# Tuning a minibinder against FlgF

The target is the flagellar basal-body rod protein FlgF from Rhodospirillales.

Target sequence: MENQLYIGLSRQMALRRQLDVVANNVANMNTAGFRGERTLFEAAMEAGGRKPTDRIAFTIDRATYTDLRPGALTETGNPYDVALDGDGFLAVQTPDGVRYTRDGRLRRDADGTLVGPNGYPVLDDGRRPIVIPSESSKISIGSDGLLSADGTVVSRIAVFRFDTPQALKQTGDLLFDPPAGLEPRPAPDTRLVEGKTERSNVQGIVEIGRMMDLTRDYQAVTRMVDDGQDLLRSAINRLGKSS

Starting binder sequence: SRNRRRLRHARLIAEAVVEAEAELGQDYPGDERYARMLAQLTRALRDAPGLPDDQRRRFVREAVEQYDRRPPRDPDEVDRVVDGFAARIRAAAA

Here is the predicted structure of the unmutated complex.
Amino acid sequence: MENQLYIGLSRQMALRRQLDVVANNVANMNTAGFRGERTLFEAAMEAGGRKPTDRIAFTIDRATYTDLRPGALTETGNPYDVALDGDGFLAVQTPDGVRYTRDGRLRRDADGTLVGPNGYPVLDDGRRPIVIPSESSKISIGSDGLLSADGTVVSRIAVFRFDTPQALKQTGDLLFDPPAGLEPRPAPDTRLVEGKTERSNVQGIVEIGRMMDLTRDYQAVTRMVDDGQDLLRSAINRLGKSS
Amino acid sequence: SRNRRRLRHARLIAEAVVEAEAELGQDYPGDERYARMLAQLTRALRDAPGLPDDQRRRFVREAVEQYDRRPPRDPDEVDRVVDGFAARIRAAAA
Repeated sequence: MENQLYIGLSRQMALRRQLDVVANNVANMNTAGFRGERTLFEAAMEAGGRKPTDRIAFTIDRATYTDLRPGALTETGNPYDVALDGDGFLAVQTPDGVRYTRDGRLRRDADGTLVGPNGYPVLDDGRRPIVIPSESSKISIGSDGLLSADGTVVSRIAVFRFDTPQALKQTGDLLFDPPAGLEPRPAPDTRLVEGKTERSNVQGIVEIGRMMDLTRDYQAVTRMVDDGQDLLRSAINRLGKSS
Repeated sequence: SRNRRRLRHARLIAEAVVEAEAELGQDYPGDERYARMLAQLTRALRDAPGLPDDQRRRFVREAVEQYDRRPPRDPDEVDRVVDGFAARIRAAAA
């Protein structure tokens, strides 16, 4: 009984983590530049390898990684929108350091600085913020990243790539944080496409189905855990009364 | 914070679906039309941010119950059913 309750609690925790990952994918299936996340266990299952060999010994699923397959490009007509065609990331300056993104929904802030959707400055190929002259009415972004304002070159938007992009972690702000030792490199083969955004790579109908399956499993295991705890309490109470 | 609200919303819908399925004794495993309905309904509810949670649950329950009584025959009928719910959702959120 206690071994089965412990297995149920362990299963409940694993299902909760899997549900959090899938629910986050569903929540962001229409978010520009979003990359679906998968648990390490799911990736091992799809690759035909198994990380755990026994249910009792299965690892606590503490790691996720990001599905880096590109999303489809969607025309928006907004000259501040840019999509990446190819591998690579834009770089933004955050209070915690430089972070990387595929979300090219750019805008000009009140100071004329080119920023991403979270308000962080987008970096040029010298890793500096880009300031657009305050009187400018039109911008143009070339495929090589060259930013012009009213026909005058302002700067070049940087595009970076990583040797092992799977090691990147996608944060809650849809930014990628490389681990120590993973250095960004210029991505000269990647083109920028003005007037487009990259859709999420989440397959919505598939993810909804997975979310429902996990929710059903989670609730079923939760009921079994609750029942097992009630039985344990009843056994303890009987032992206490018989003394 | 925007991601936390989106996550909470997705979970609310999933919980409402499972509650309705439990009441009906039916869960529609592998049913692509059902999954299609749920995906589109989730989008319609997301696009109505002023709608209270109890009304979101109610619309979900109604959609699941309607699916059980009269399952759509093809994906086009799924889309028409969801369009009907989307119109009611927009009106309730106005």

Every structure and binding outcome here comes from computation, and nothing has been measured experimentally.

## 1. R2S and R36I

Together, R2S in the binder's first helix and R36I in its second are predicted to leave binding about the same. Both remove a positive charge, one for a small polar group and the other for a branched hydrocarbon. Neither the starting binder nor this mutant docks reliably, so there are no contacts to compare. The start remains the parent sequence.

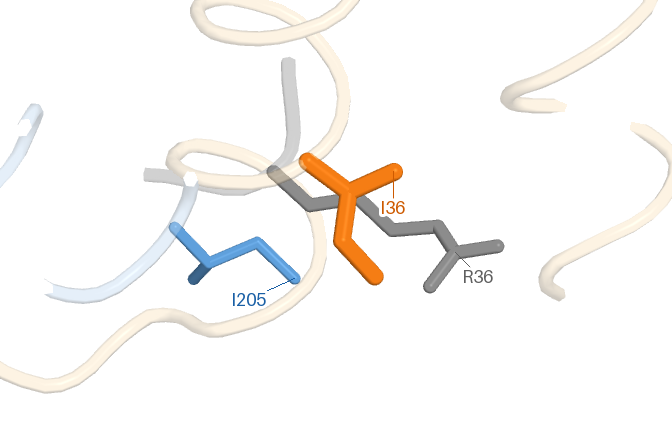
R36I beside target I205, with the old side chain in gray, the new one in orange and the target in blue. The close-ups each come from a single predicted structure, whose polar contacts are dashed; the text goes by what most predictions agree on, which may be fewer bonds.

## 2. V18W

V18W, in helix 1, is predicted to diminish binding. A large indole ring may be hard to fit where a compact valine sat, though the binder's placement is too uncertain to identify a clash. V18 stays.

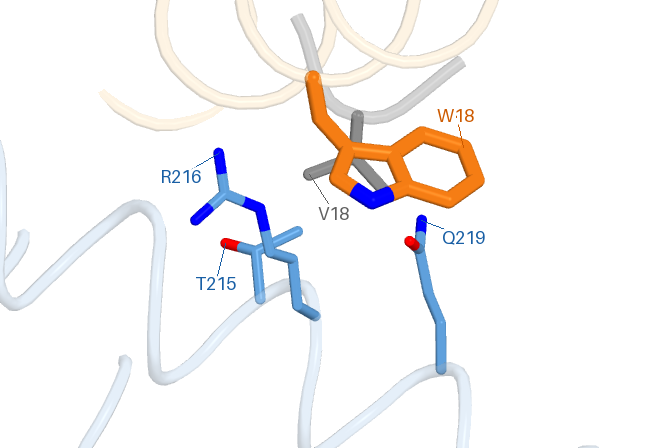
V18W with target T215, R216 and Q219.

## 3. R43H

Predicted binding is essentially unchanged by R43H in helix 2. Histidine is shorter than arginine and mostly neutral, but the binder still finds no dependable position on FlgF. Removing this charge is apparently not enough to help, and the edit is dropped.

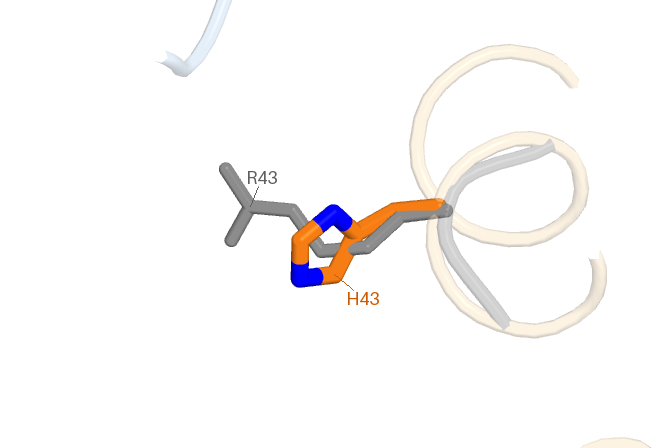
R43H with the old binder laid onto the new pose and no target residue near enough to draw.

## 4. Y34Q and A39W

Combining Y34Q and A39W is predicted to diminish binding. Helix 2 loses an aromatic ring at one position and gains a larger one where there was only a methyl group. Either could upset packing, but the edits come together and the docking stays unresolved, so neither can be singled out. Both are discarded.

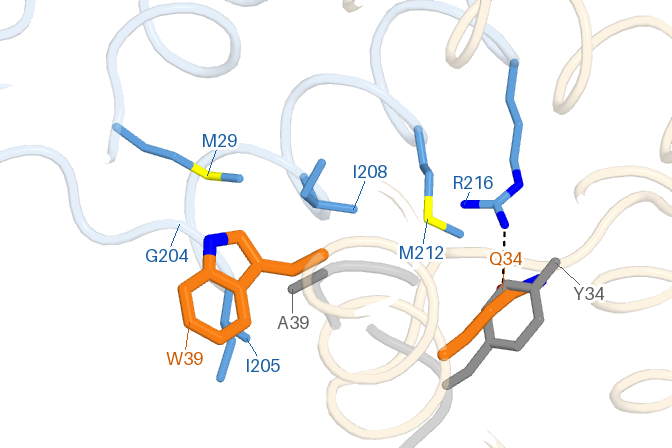
A39W and Y34Q with target M29, G204, I205, I208, M212 and R216.

## 5. A14L

With A14L in helix 1, binding is predicted to diminish. Leucine suits a helix well, so its extra bulk is a more plausible cause than any effect on the backbone. No trustworthy contacts are available to check this, and the parent sequence keeps alanine.

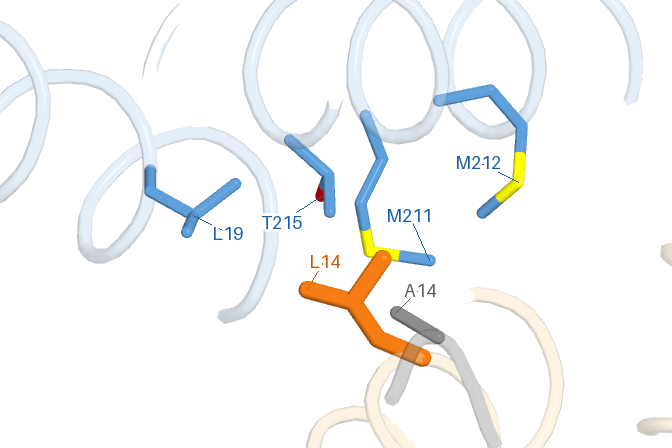
A14L near target L19, M211, M212 and T215.

## 6. A14Y

A14Y is also predicted to diminish binding. Tyrosine offers a flat ring and a hydroxyl, quite different chemistry from leucine, and the complex remains poorly defined. Both are much larger than alanine, which suggests limited room here. The edit is not kept.

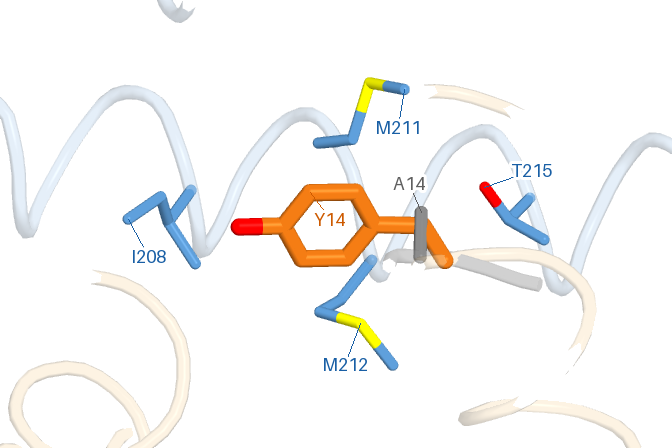
A14Y near target I208, M211, M212 and T215.

## 7. E21Q and A35Y

E21Q in helix 1 and A35Y in helix 2 together make no appreciable difference to predicted binding. Unlike the parent sequence, this mutant does settle into a defined position: binder Q21 hydrogen bonds to target R216, and binder Y35 rests against target I205 and G209. An amide suits arginine's hydrogen bond donors, and a ring can lie close to the surface over a glycine. These reasonable contacts bring no overall advantage, however, and neither edit carries forward.

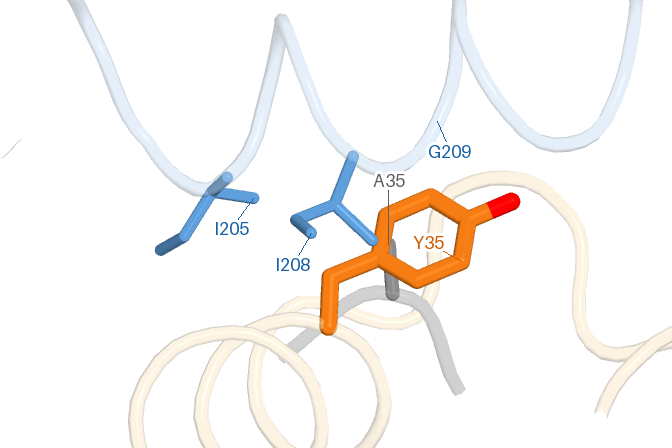
A35Y with target I205, I208 and G209.

## 8. N3R

N3R, near the beginning of helix 1, is predicted to diminish binding. It replaces a short neutral amide with another positive charge in a stretch already rich in arginine. Charge crowding or lost amide hydrogen bonding could be responsible, but neither version is placed firmly enough to tell. N3 is retained.

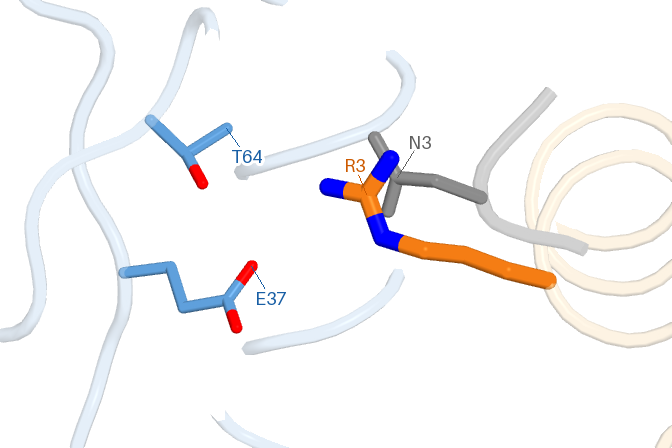
N3R with target E37 and T64, the old binder laid onto the new pose.

## 9. R6W

The helix 1 edit R6W is predicted to diminish binding. A flexible, charged hydrogen bond donor gives way to a rigid, largely nonpolar ring system. The position may prefer a polar side chain, although the docking is too doubtful to show why. The parent sequence keeps R6.

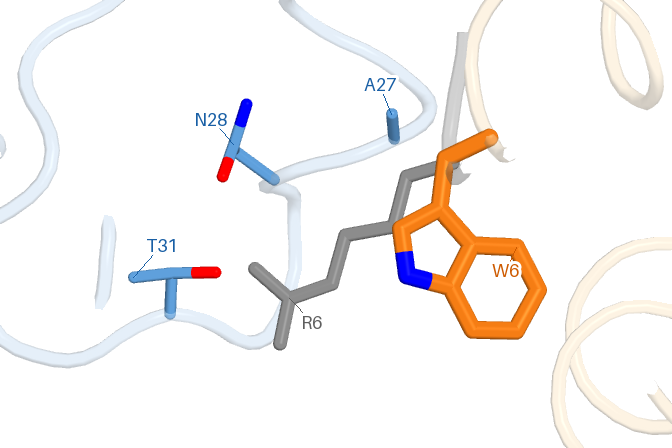
R6W beside target A27, N28 and T31.

## 10. V18A

Binding is predicted to diminish with V18A, again without a reliable arrangement of the two chains. Since both alanine and tryptophan do worse than valine, a fair inference is that this helix 1 position needs moderate bulk, enough to reach a partner without crowding it. Valine stays.

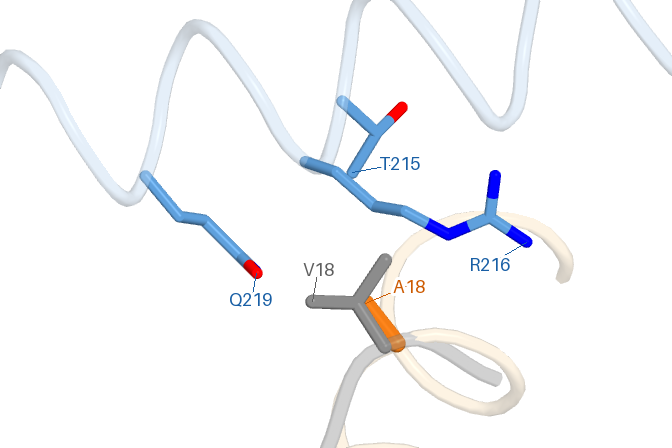
V18A with target T215, R216 and Q219.

## 11. A14I

A14I is predicted to diminish binding. Isoleucine adds volume and branches close to the backbone, which helices tolerate less well than alanine. The contacts remain uncertain, but size is the simplest explanation that covers leucine, tyrosine and isoleucine alike. A14 remains in the parent sequence.

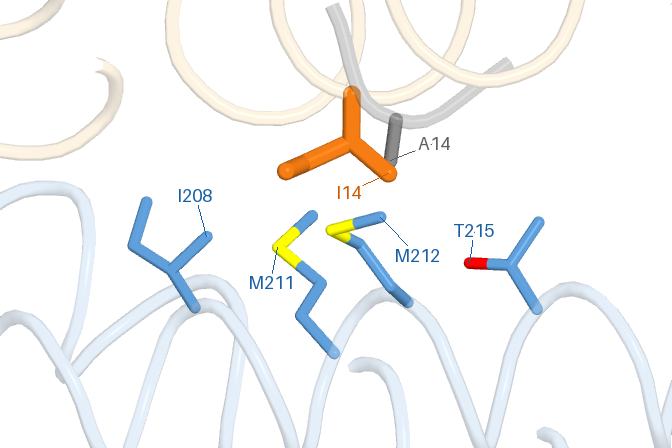
A14I near target I208, M211, M212 and T215.

## 12. N3H

For N3H, the prediction is diminished binding, and no convincing docking emerges. Histidine is mostly uncharged, so extra positive charge cannot readily explain both this result and N3R. Asparagine's small size or amide geometry seems more likely to matter, and it is kept.

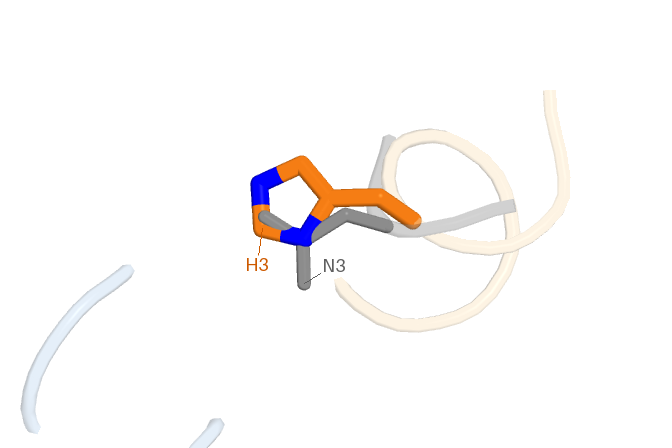
N3H with the old binder overlaid on the new pose and no target residue within drawing distance.

## 13. R43Q

R43Q is predicted to boost binding greatly. The previously unsettled binder now takes a defined position, with Q43 on helix 2 lying against target N30 and hydrogen bonding to it.

Glutamine and asparagine pair well because each amide can both donate and accept hydrogen bonds. Histidine also removed most of the charge here without helping, so the benefit probably depends on glutamine's reach and geometry. This mutant becomes the parent sequence.

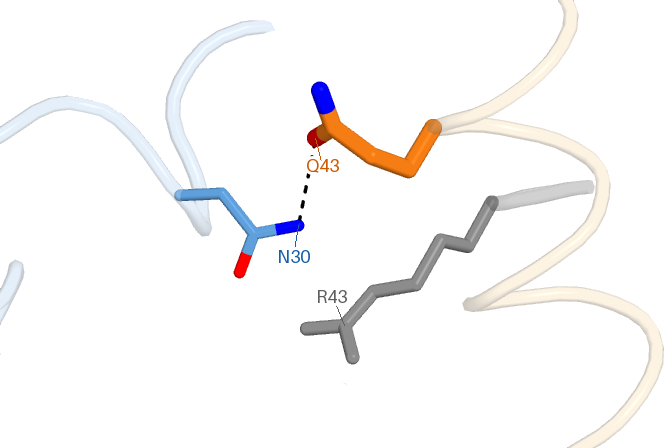
R43Q beside target N30.

## 14. R6F

On the Q43 background, R6F is predicted to diminish binding. Binder R6 only grazes target A27, N28, T31 and L174, whereas F6 sits against A27. Elsewhere, binder D27 gains a backbone hydrogen bond with target R216, and binder A35 loses contact with target I205.

A closer local contact thus comes with rearrangements across the interface. Together with R6W, this suggests that an aromatic ring is a poor substitute for arginine beside this partly polar patch. R6 stays.

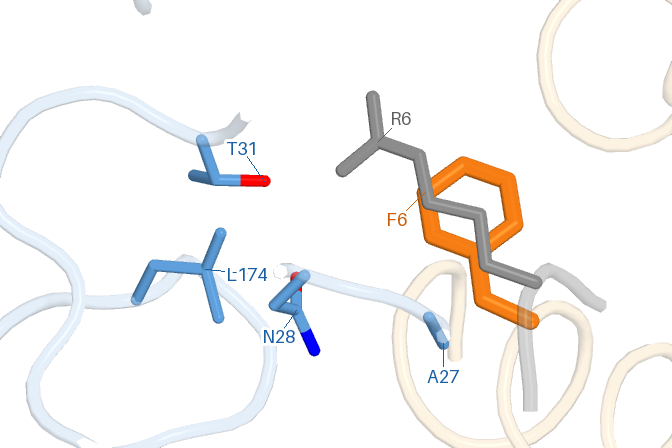
R6F with target A27, N28, T31 and L174.

## 15. L7V

A large boost in binding is predicted for L7V in helix 1. Leucine and valine both lean on target A23 and N24, so the contacts alone do not explain the gain. The shorter side chain may let the binder helix sit more comfortably against the target helix while keeping a nonpolar contact, but that is conjecture. V7 joins Q43 in the parent sequence.

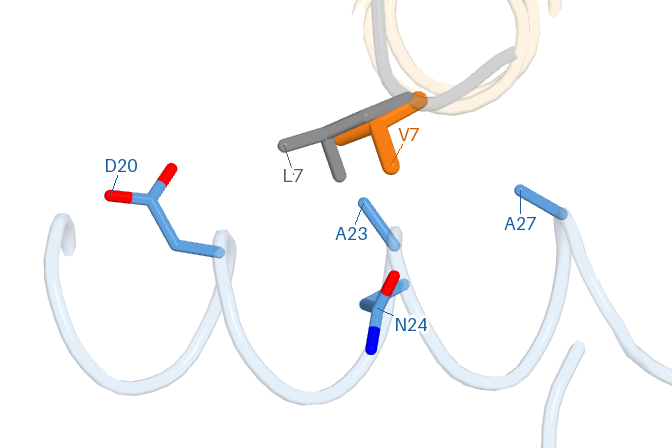
L7V with target D20, A23, N24 and A27.

## 16. P29R

P29R, in the loop between the binder's first two helices, leaves predicted binding about level. Proline has no consistent target partner, while arginine forms a salt bridge with target D213 and also approaches the positive target R216. Attraction and repulsion may cancel, and an exposed salt bridge often contributes little because water competes for both charges. The edit is not carried forward.

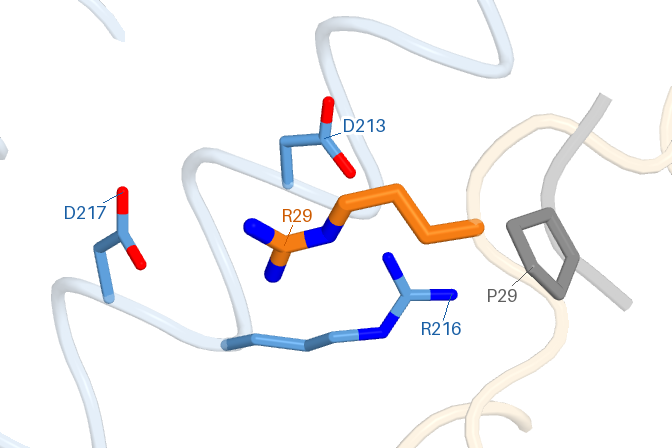
P29R near target D213, R216 and D217.

## 17. A35P and R46L

The helix 2 pair A35P and R46L is predicted to boost binding. Proline keeps alanine's contact with target I205, and it lies near the start of the helix, where its ring is more easily tolerated. Binder R46 hydrogen bonds to target T31 and the backbone of target A27, whereas L46 only brushes target V26 and A27.

Meanwhile, binder R6 now rests on target A27 and hydrogen bonds to its backbone, and binder A39 gains target I205 while losing target M29. R6 may be taking over part of R46's role as the binder reseats. Neither edit is tested alone, so the gain belongs to the pair, and both enter the parent sequence.

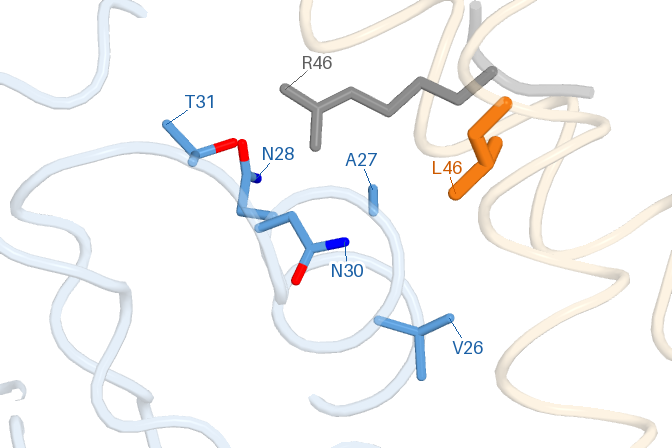
R46L with target V26, A27, N28, N30 and T31.

## 18. V18D and Q43L

V18D in helix 1 with Q43L in helix 2 is predicted to diminish binding. Binder V18 lies against target T215 and R216, while D18 meets target Q219 instead. Binder Q43 touches target M29 and N30 and hydrogen bonds to N30; L43 keeps M29 and reaches target I208 but cannot make that bond.

Binder A10 gains contact with target M211, but binder P35 and R36 both lose target I205, and binder L38 loses target I208. Putting a charge at a packing position and removing a paired amide could each be costly, and their effects cannot be separated here. Neither edit is kept.

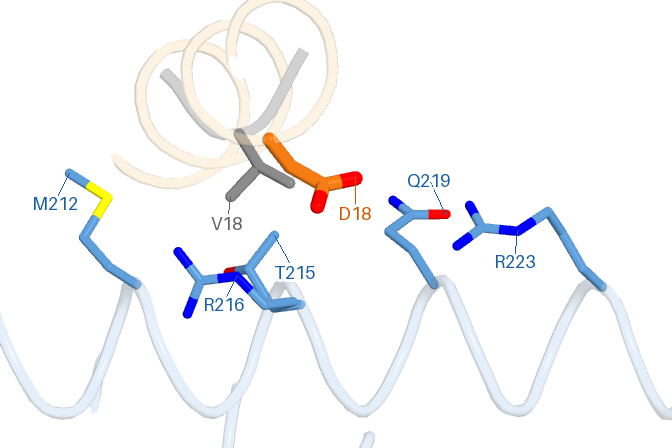
V18D with target M212, T215, R216, Q219 and R223.

## The resulting design

The best design overall is mutant 17, which carries L7V, A35P, R43Q and R46L. It is predicted to bind far better than the start, with a confidently modelled interface.

Final binder sequence: SRNRRRVRHARLIAEAVVEAEAELGQDYPGDERYPRMLAQLTQALLDAPGLPDDQRRRFVREAVEQYDRRPPRDPDEVDRVVDGFAARIRAAAA

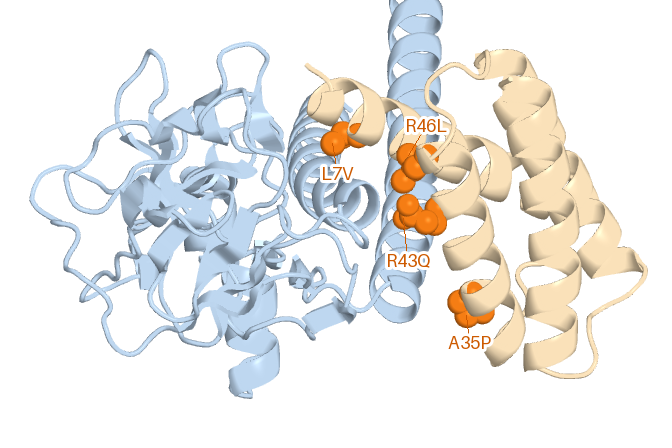
The whole final complex, with the target in pale blue, the binder in pale orange and side chains that differ from the start as orange spheres.

## What FlgF wants from a binder

The predictions favor two helices that cover a largely hydrophobic target surface, mostly with compact side chains. On binder helix 1, V7 meets target A23 and N24, A14 fits against target M211, M212 and T215, V17 touches M212, and V18 lies on T215 and R216. On binder helix 2, P35, R36, L38, A39 and T42 together cover target I205, I208, M212 and M29. The comparisons support valine at binder positions 7 and 18 and alanine at 14, while P35 and L46 are supported only as a pair.

Around that surface, the models favor well-matched polar groups, above all binder Q43 opposite target N30. Binder N3 hydrogen bonds to target N24 and N28, and binder R6 to the backbone of target A27. Binder R11 and E21 form salt bridges with target D20 and R216 respectively, although no mutant isolates their value.

The predictions argue against extra bulk at binder position 14, tryptophan or alanine at 18, aromatic rings at 6, arginine or histidine at 3, and D18 combined with L43. They also give little reason to add a salt bridge that brings the new side chain close to a like charge on the target.